Editing a minibinder against a Marinobacter glutamate ligase domain-containing protein

The binder covered a patch of helices, a long loop and adjoining strands on its target, a glutamate ligase domain-containing protein from Marinobacter. Much of this surface was nonpolar, with charged side chains scattered across it. All structures and binding outcomes here were computed, and none was measured.

Target sequence: MAIAAARELGAGDEAIKAGLAALKPVKGRLQMMVLTPKLTVIDDSYNANPASMKAALDVLAARPASRVVVLGAMAELGQDSLALHREVGEFARARGIERLIAVGPGCEGYVEGFGDAAEVCASHDDAVRRLFEGPAESQTVLVKGSRSSAMDRVVEGIQEKVGNACCSG

Starting binder sequence: NLISFDEFLNKLGKAYLKELAKVREEYADEDNEEELELAELHLFYQFKHIAVKYMNKLNGGKPVDLEEEAEIQKRFRKRIKKVAKAQ

The predicted pose of the binder on its target:
Amino acid sequence: MAIAAARELGAGDEAIKAGLAALKPVKGRLQMMVLTPKLTVIDDSYNANPASMKAALDVLAARPASRVVVLGAMAELGQDSLALHREVGEFARARGIERLIAVGPGCEGYVEGFGDAAEVCASHDDAVRRLFEGPAESQTVLVKGSRSSAMDRVVEGIQEKVGNACCSG
Amino acid sequence: NLISFDEFLNKLGKAYLKELAKVREEYADEDNEEELELAELHLFYQFKHIAVKYMNKLNGGKPVDLEEEAEIQKRFRKRIKKVAKAQ
């Protein structure tokens, strides 16, 4: 009895509750690392879902050009997985992100949504190598994906590559 | 029942300020200013997308376009300021 009345009165509250349930809690890990004067990494690699992915892409898009996103697949999305990945890729393109690097299996939707300019890598090491190829321009790199895509390996690889170049002398 | 977008933004702004306070408490550390700024910005965009999703629902499922989304973002920033001053 009381439950039904509370739900009816809280229609807007239900939408807010649903949105909050999709949020990463404050305990989630988000780090910005200035690795060189020309390379900033936003490490958001612990986990991903469609809502957190769009928010992270908005954060990236607010940074100065050039903006690069390195994505592993989202997990546990069920039947809608391809469509949800496509939506993320489309979102990144619409926000003017200059490069999307898709890493590992399950990223077909990102490529479909972002378009022909999307770069596909089979491994974390390949993604790190690909990121460092090309002109040395200032860039901010967002790294994100599901826990099972282990995108923290990309962050570690970037740090190692910068550290080796910096400290090899 | 759906409430008006203005009423929704008011409720959402109150919820945002509550969550912002939690983020600020979590990051109460002298050496994390850039991380706090990033966390606050990320939280803001998560809430903006809640607002966009609600507007889509008010539009019968029709997605807002980029111009409408930018307007929602601007309205939400103003609502947050208004709610904060009323506290």

The binder had three helices, the second making most of the contacts. Each round edited the running best, initially this starting design.

1. L41W enlarged a leucine on the binder's second helix that lay against target Val59. As I read the prediction, this was a loss for binding. The tryptophan met target Ala62 instead, and despite new contacts elsewhere with target Leu20 and Lys27, its ring may have fitted less well than leucine.

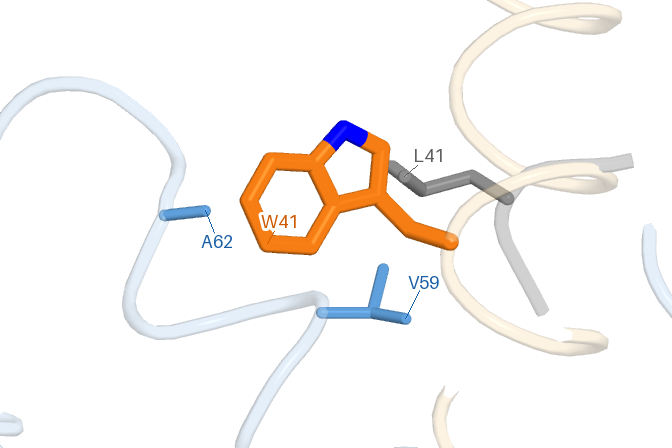
L41W near target Val59 and Ala62, with the old side chain gray, the new one orange and target residues blue. Here and below, any dashes link polar atoms that lie close in one sampled model; the text counts only contacts that most of the models share.

2. H42V and Q46N shortened two second-helix residues: the histidine had touched target Leu30, Ala55 and Val59, and the glutamine Leu23 and Ala55. Following these edits, predicted binding was greatly reduced. Valine reached only target Leu30 and asparagine only Leu23, suggesting that the pair left the middle of the interface underfilled.

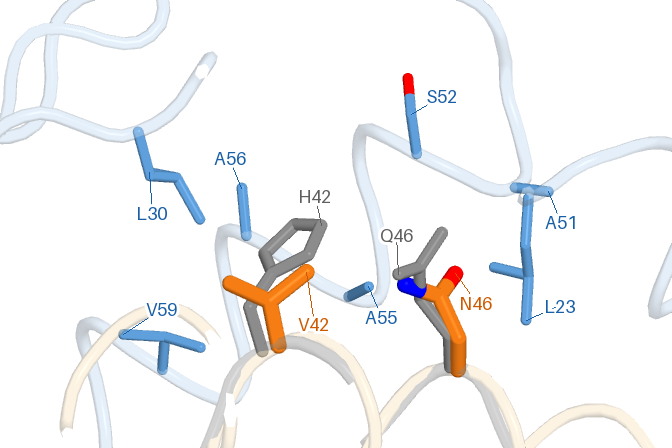
H42V and Q46N with target Leu23, Leu30, Ala55 and Val59.

3. L2R replaced a leucine that grazed target Ala11, and F8M a first-helix ring resting on target Gly12, Ala15 and Ile16. The computed binding call was a loss. Arginine found no lasting partner, and methionine kept only target Ile16. Small residues leave a helix surface flat, which probably suited the ring, though neither edit was tested alone.

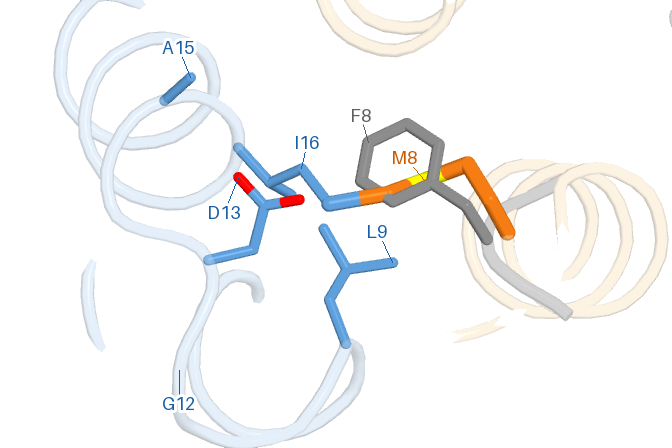
F8M beside target Gly12, Ala15 and Ile16.

4. H49E replaced a second-helix histidine that leaned on target Lys54 and Phe91 and hydrogen-bonded to Asp58. Once the edit was made, the modelled interaction was strengthened, and this became the running best. Glutamate stayed against target Lys54 but sat near the like charge of Asp58. The lysine's positive charge may have helped, but the contacts did not readily explain the gain.

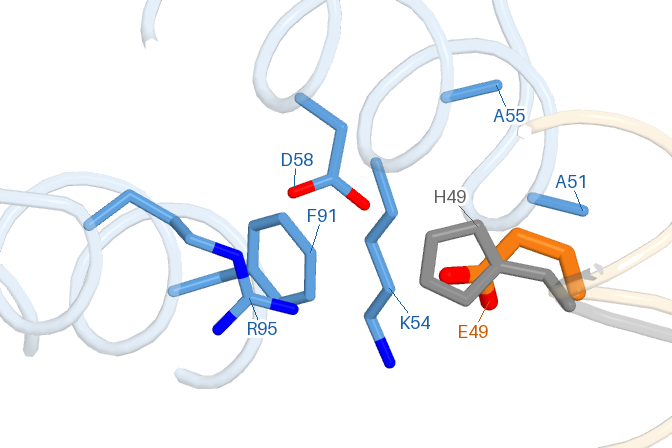
H49E among target Lys54, Asp58 and Phe91.

5. N1S changed the binder's first residue, which only brushed target Arg7 and Ala11. Modelling suggested that the binder retained about the same affinity, and the edit was not kept. Serine just skimmed target Ala11, so this terminus probably contributed little.

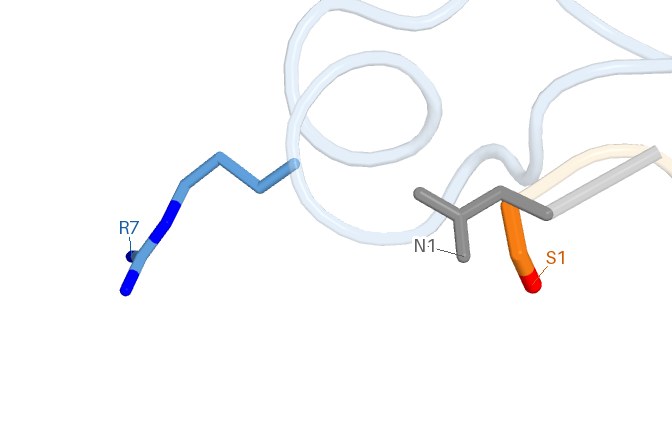
N1S near target Arg7.

6. K11Y and L12F put rings on the first helix, where the lysine had formed a salt bridge with target Asp13 and the leucine had met Ile16. To my eye, the prediction was a large loss for binding. Tyrosine went to target Leu9, phenylalanine to Leu20, and the binder shifted on the surface. The lost charge pair, the added bulk or both may have unseated it.

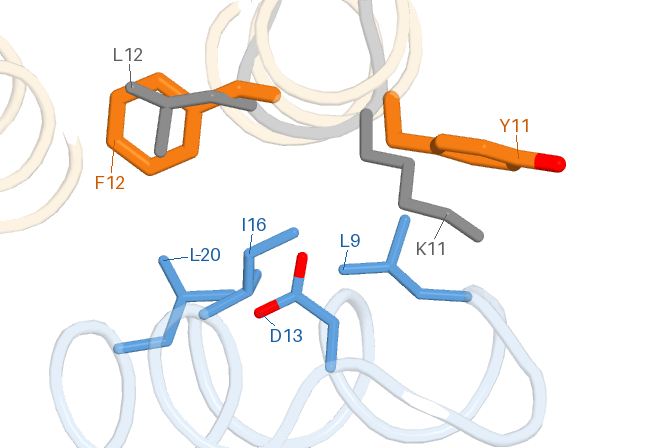
K11Y and L12F with target Leu9, Asp13, Ile16 and Leu20.

7. E35Q and Y45F changed two second-helix residues, a glutamate with no steady partner and a tyrosine lying over target Ala55 and Asp58. Following these edits, predicted binding was enhanced, and both were carried forward. Glutamine hydrogen-bonded to the backbone of target Leu30 and Met32 and touched Gln31, while phenylalanine added target Val59. An amide can donate hydrogen bonds that a carboxylate cannot, a plausible advantage, although either edit could have driven the gain.

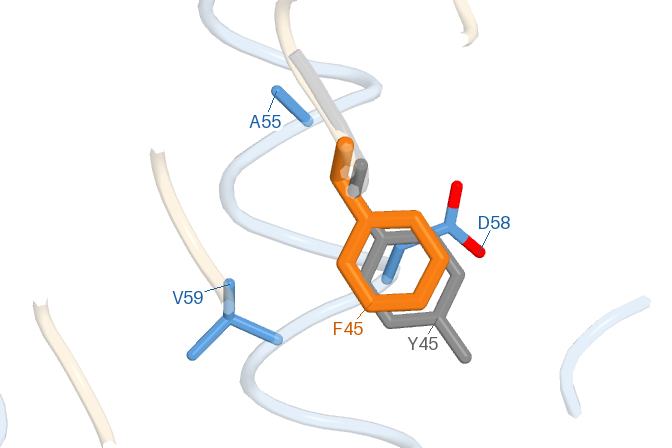
Y45F over target Ala55, Asp58 and Val59.

8. K48N removed a second-helix lysine that paired with target Asp58, close to the like charge of Arg95. The computed binding call was a large loss. The shorter, neutral asparagine made no persistent contact. Since this edit came alone, I inferred that the salt bridge was worth much more than any repulsion from target Arg95.

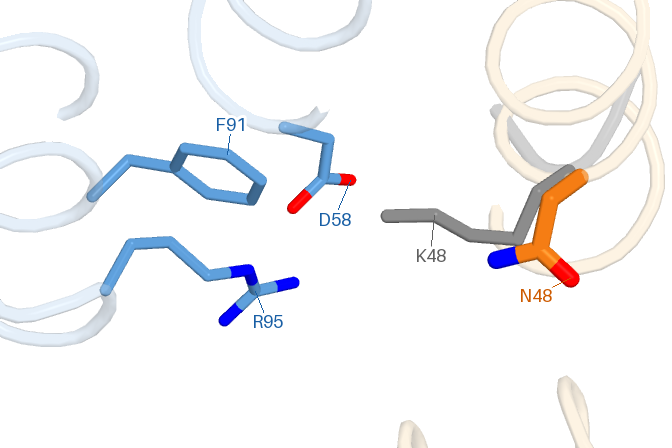
K48N near target Asp58, Phe91 and Arg95.

9. L38A trimmed a second-helix leucine nestled among target Leu30, Met32, Ile42 and Val59, and H42V replaced a histidine that by now touched only target Leu30. Modelling suggested that the binder lost much of its affinity. Alanine kept only target Met32, while valine met Leu30 and Val59. An emptied hydrophobic pocket seemed the likely cause, though H42V had also been part of the loss in round 2.

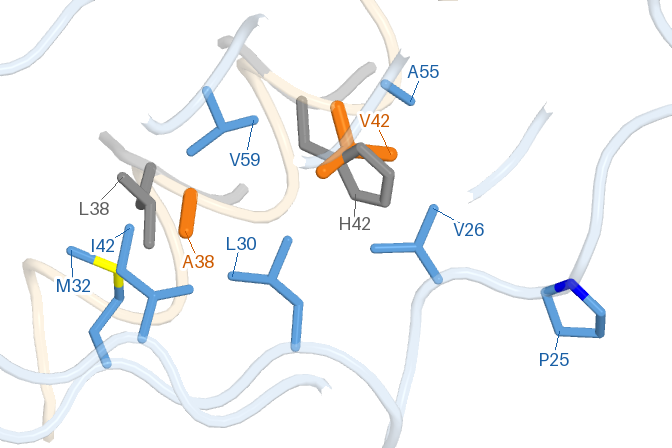
L38A and H42V with target Leu30, Met32, Ile42 and Val59.

10. H42Y enlarged that same histidine on target Leu30, and E49R reversed the charge beside target Lys54 and Asp58. With both made, the modelled interaction was strengthened, giving a new running best. Tyrosine spanned target Val26, Leu30, Ala55 and Val59, while arginine lay against target Lys54, close to its positive charge and that of Arg95. Broader nonpolar packing was the easier explanation, but the two effects were not separated.

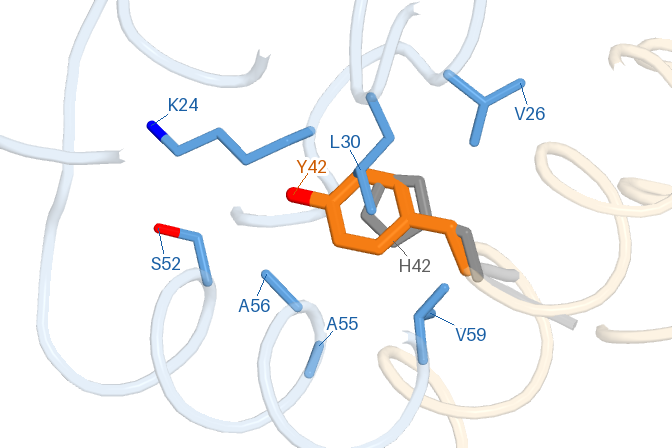
H42Y among target Val26, Leu30, Ala55 and Val59.

11. E34W and L43V altered a second-helix glutamate resting on target Met32 and a leucine on target Val26. The way I saw it, the pair was a large predicted loss for binding. Tryptophan still met only target Met32, valine hardly reached target Val26, and binder Val23 and Tyr42 lost that residue too. A looser hold on the target's loop may have been responsible.

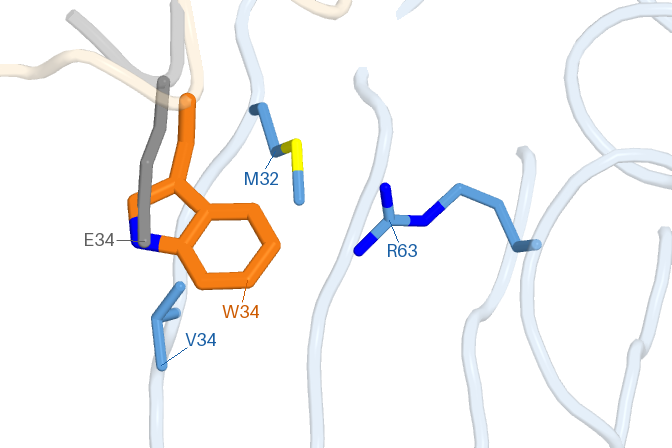
E34W near target Met32, Val34 and Arg63.

12. F47G removed a second-helix ring lying on target Leu20 and Leu23, and L66E replaced a third-helix leucine against target Ala94 and Arg95. Following these edits, predicted binding was essentially unaltered, and the running best stood. Glycine only grazed target Leu20 and glutamate Ala94, and some packing near the binder's N-terminus also went. The contacts did not explain this tolerance.

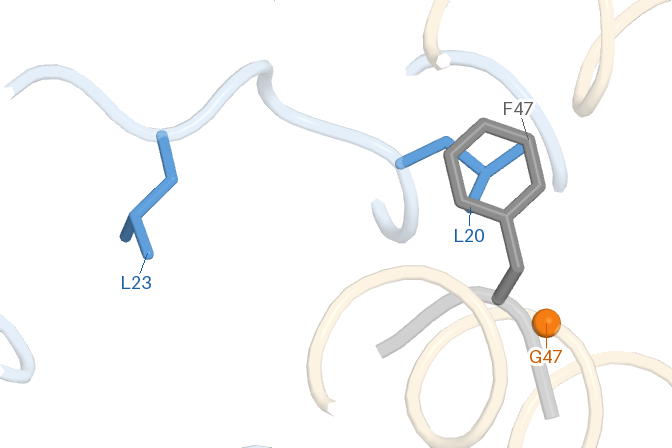
F47G beside target Leu20 and Leu23.

13. Y42A removed the ring spanning target Val26, Leu30, Ala55 and Val59, and F45Y restored a hydroxyl to the ring over target Ala55, Asp58 and Val59. The computed binding call was a loss. Binder Tyr45 kept the same partners, but alanine scarcely reached target Leu30 and Val59, and binder Gln46 lost its hydrogen bond to the backbone of target Lys24. I suspected the missing ring, without excluding a cost from the hydroxyl.

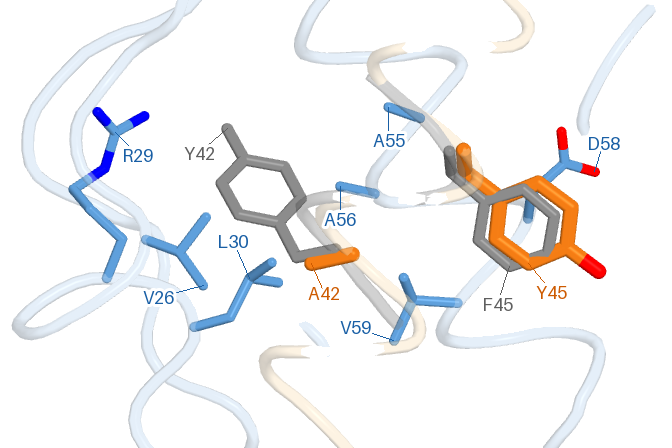
Y42A and F45Y with target Val26, Leu30, Ala55, Asp58 and Val59.

14. F8A cut back the ring on target Gly12, Ala15 and Ile16, and R49K replaced the arginine against target Lys54. Modelling suggested that affinity fell sharply. Alanine had no steady contact and the binder moved, although lysine gained target Phe91 and a salt bridge with Asp58. Together with round 3, this pointed to binder Phe8 as a likely anchor.

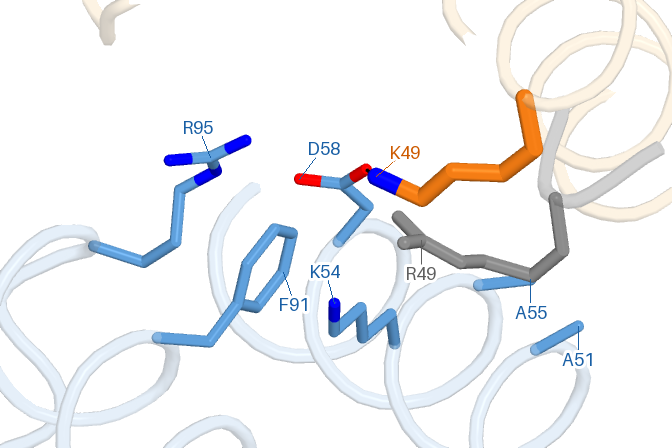
R49K among target Lys54, Asp58, Phe91 and Arg95.

15. R49D reversed the charge against target Lys54, and L66W enlarged the leucine on target Ala94 and Arg95. Once these were made, the modelled interaction was undermined. Aspartate only brushed target Ala51 and Lys54, while tryptophan lay on target Phe91 and Ala94. Glutamate had done well at binder position 49, so short reach or the tryptophan's bulk seemed likelier causes than negative charge.

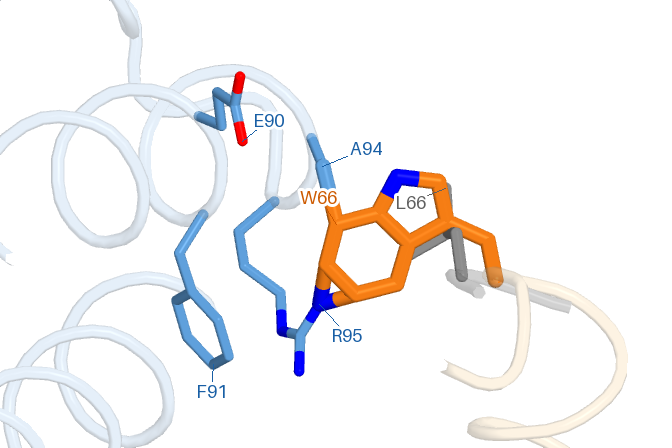
L66W near target Phe91, Ala94 and Arg95.

The overall best came from round 10 and carried E35Q, H42Y, Y45F and H49R relative to the start. It was predicted to bind far better than the starting design, with a confidently modelled interface.

Final binder sequence: NLISFDEFLNKLGKAYLKELAKVREEYADEDNEEQLELAELYLFFQFKRIAVKYMNKLNGGKPVDLEEEAEIQKRFRKRIKKVAKAQ

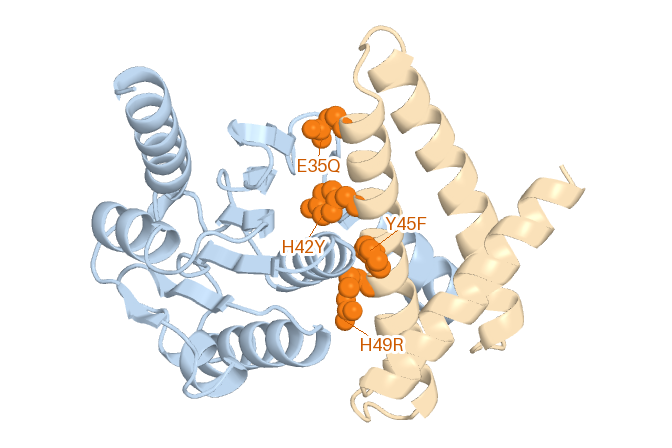
The final complex, with the target pale blue, the binder pale orange and side chains that differ from the start as orange spheres.

The predictions favored a second helix that filled the target's nonpolar patch around Leu30, Ala55 and Val59, using leucines at binder positions 38 and 41 and the rings of Tyr42 and Phe45. Around that core they favored binder Gln35 at the target's backbone and, most clearly, binder Lys48 paired with target Asp58. Paired edits also supported binder Phe8 over target Gly12, Lys11 beside target Asp13, and Leu43 on target Val26. Binder position 49 accepted long side chains of either charge, while positions 1, 47 and 66 tolerated some change. The changes to avoid, on these predictions, were shrinking the central side chains or Phe8, removing either lysine's salt bridge, and adding bulky rings at binder position 41 or, less certainly, at 11, 12, 34 and 66.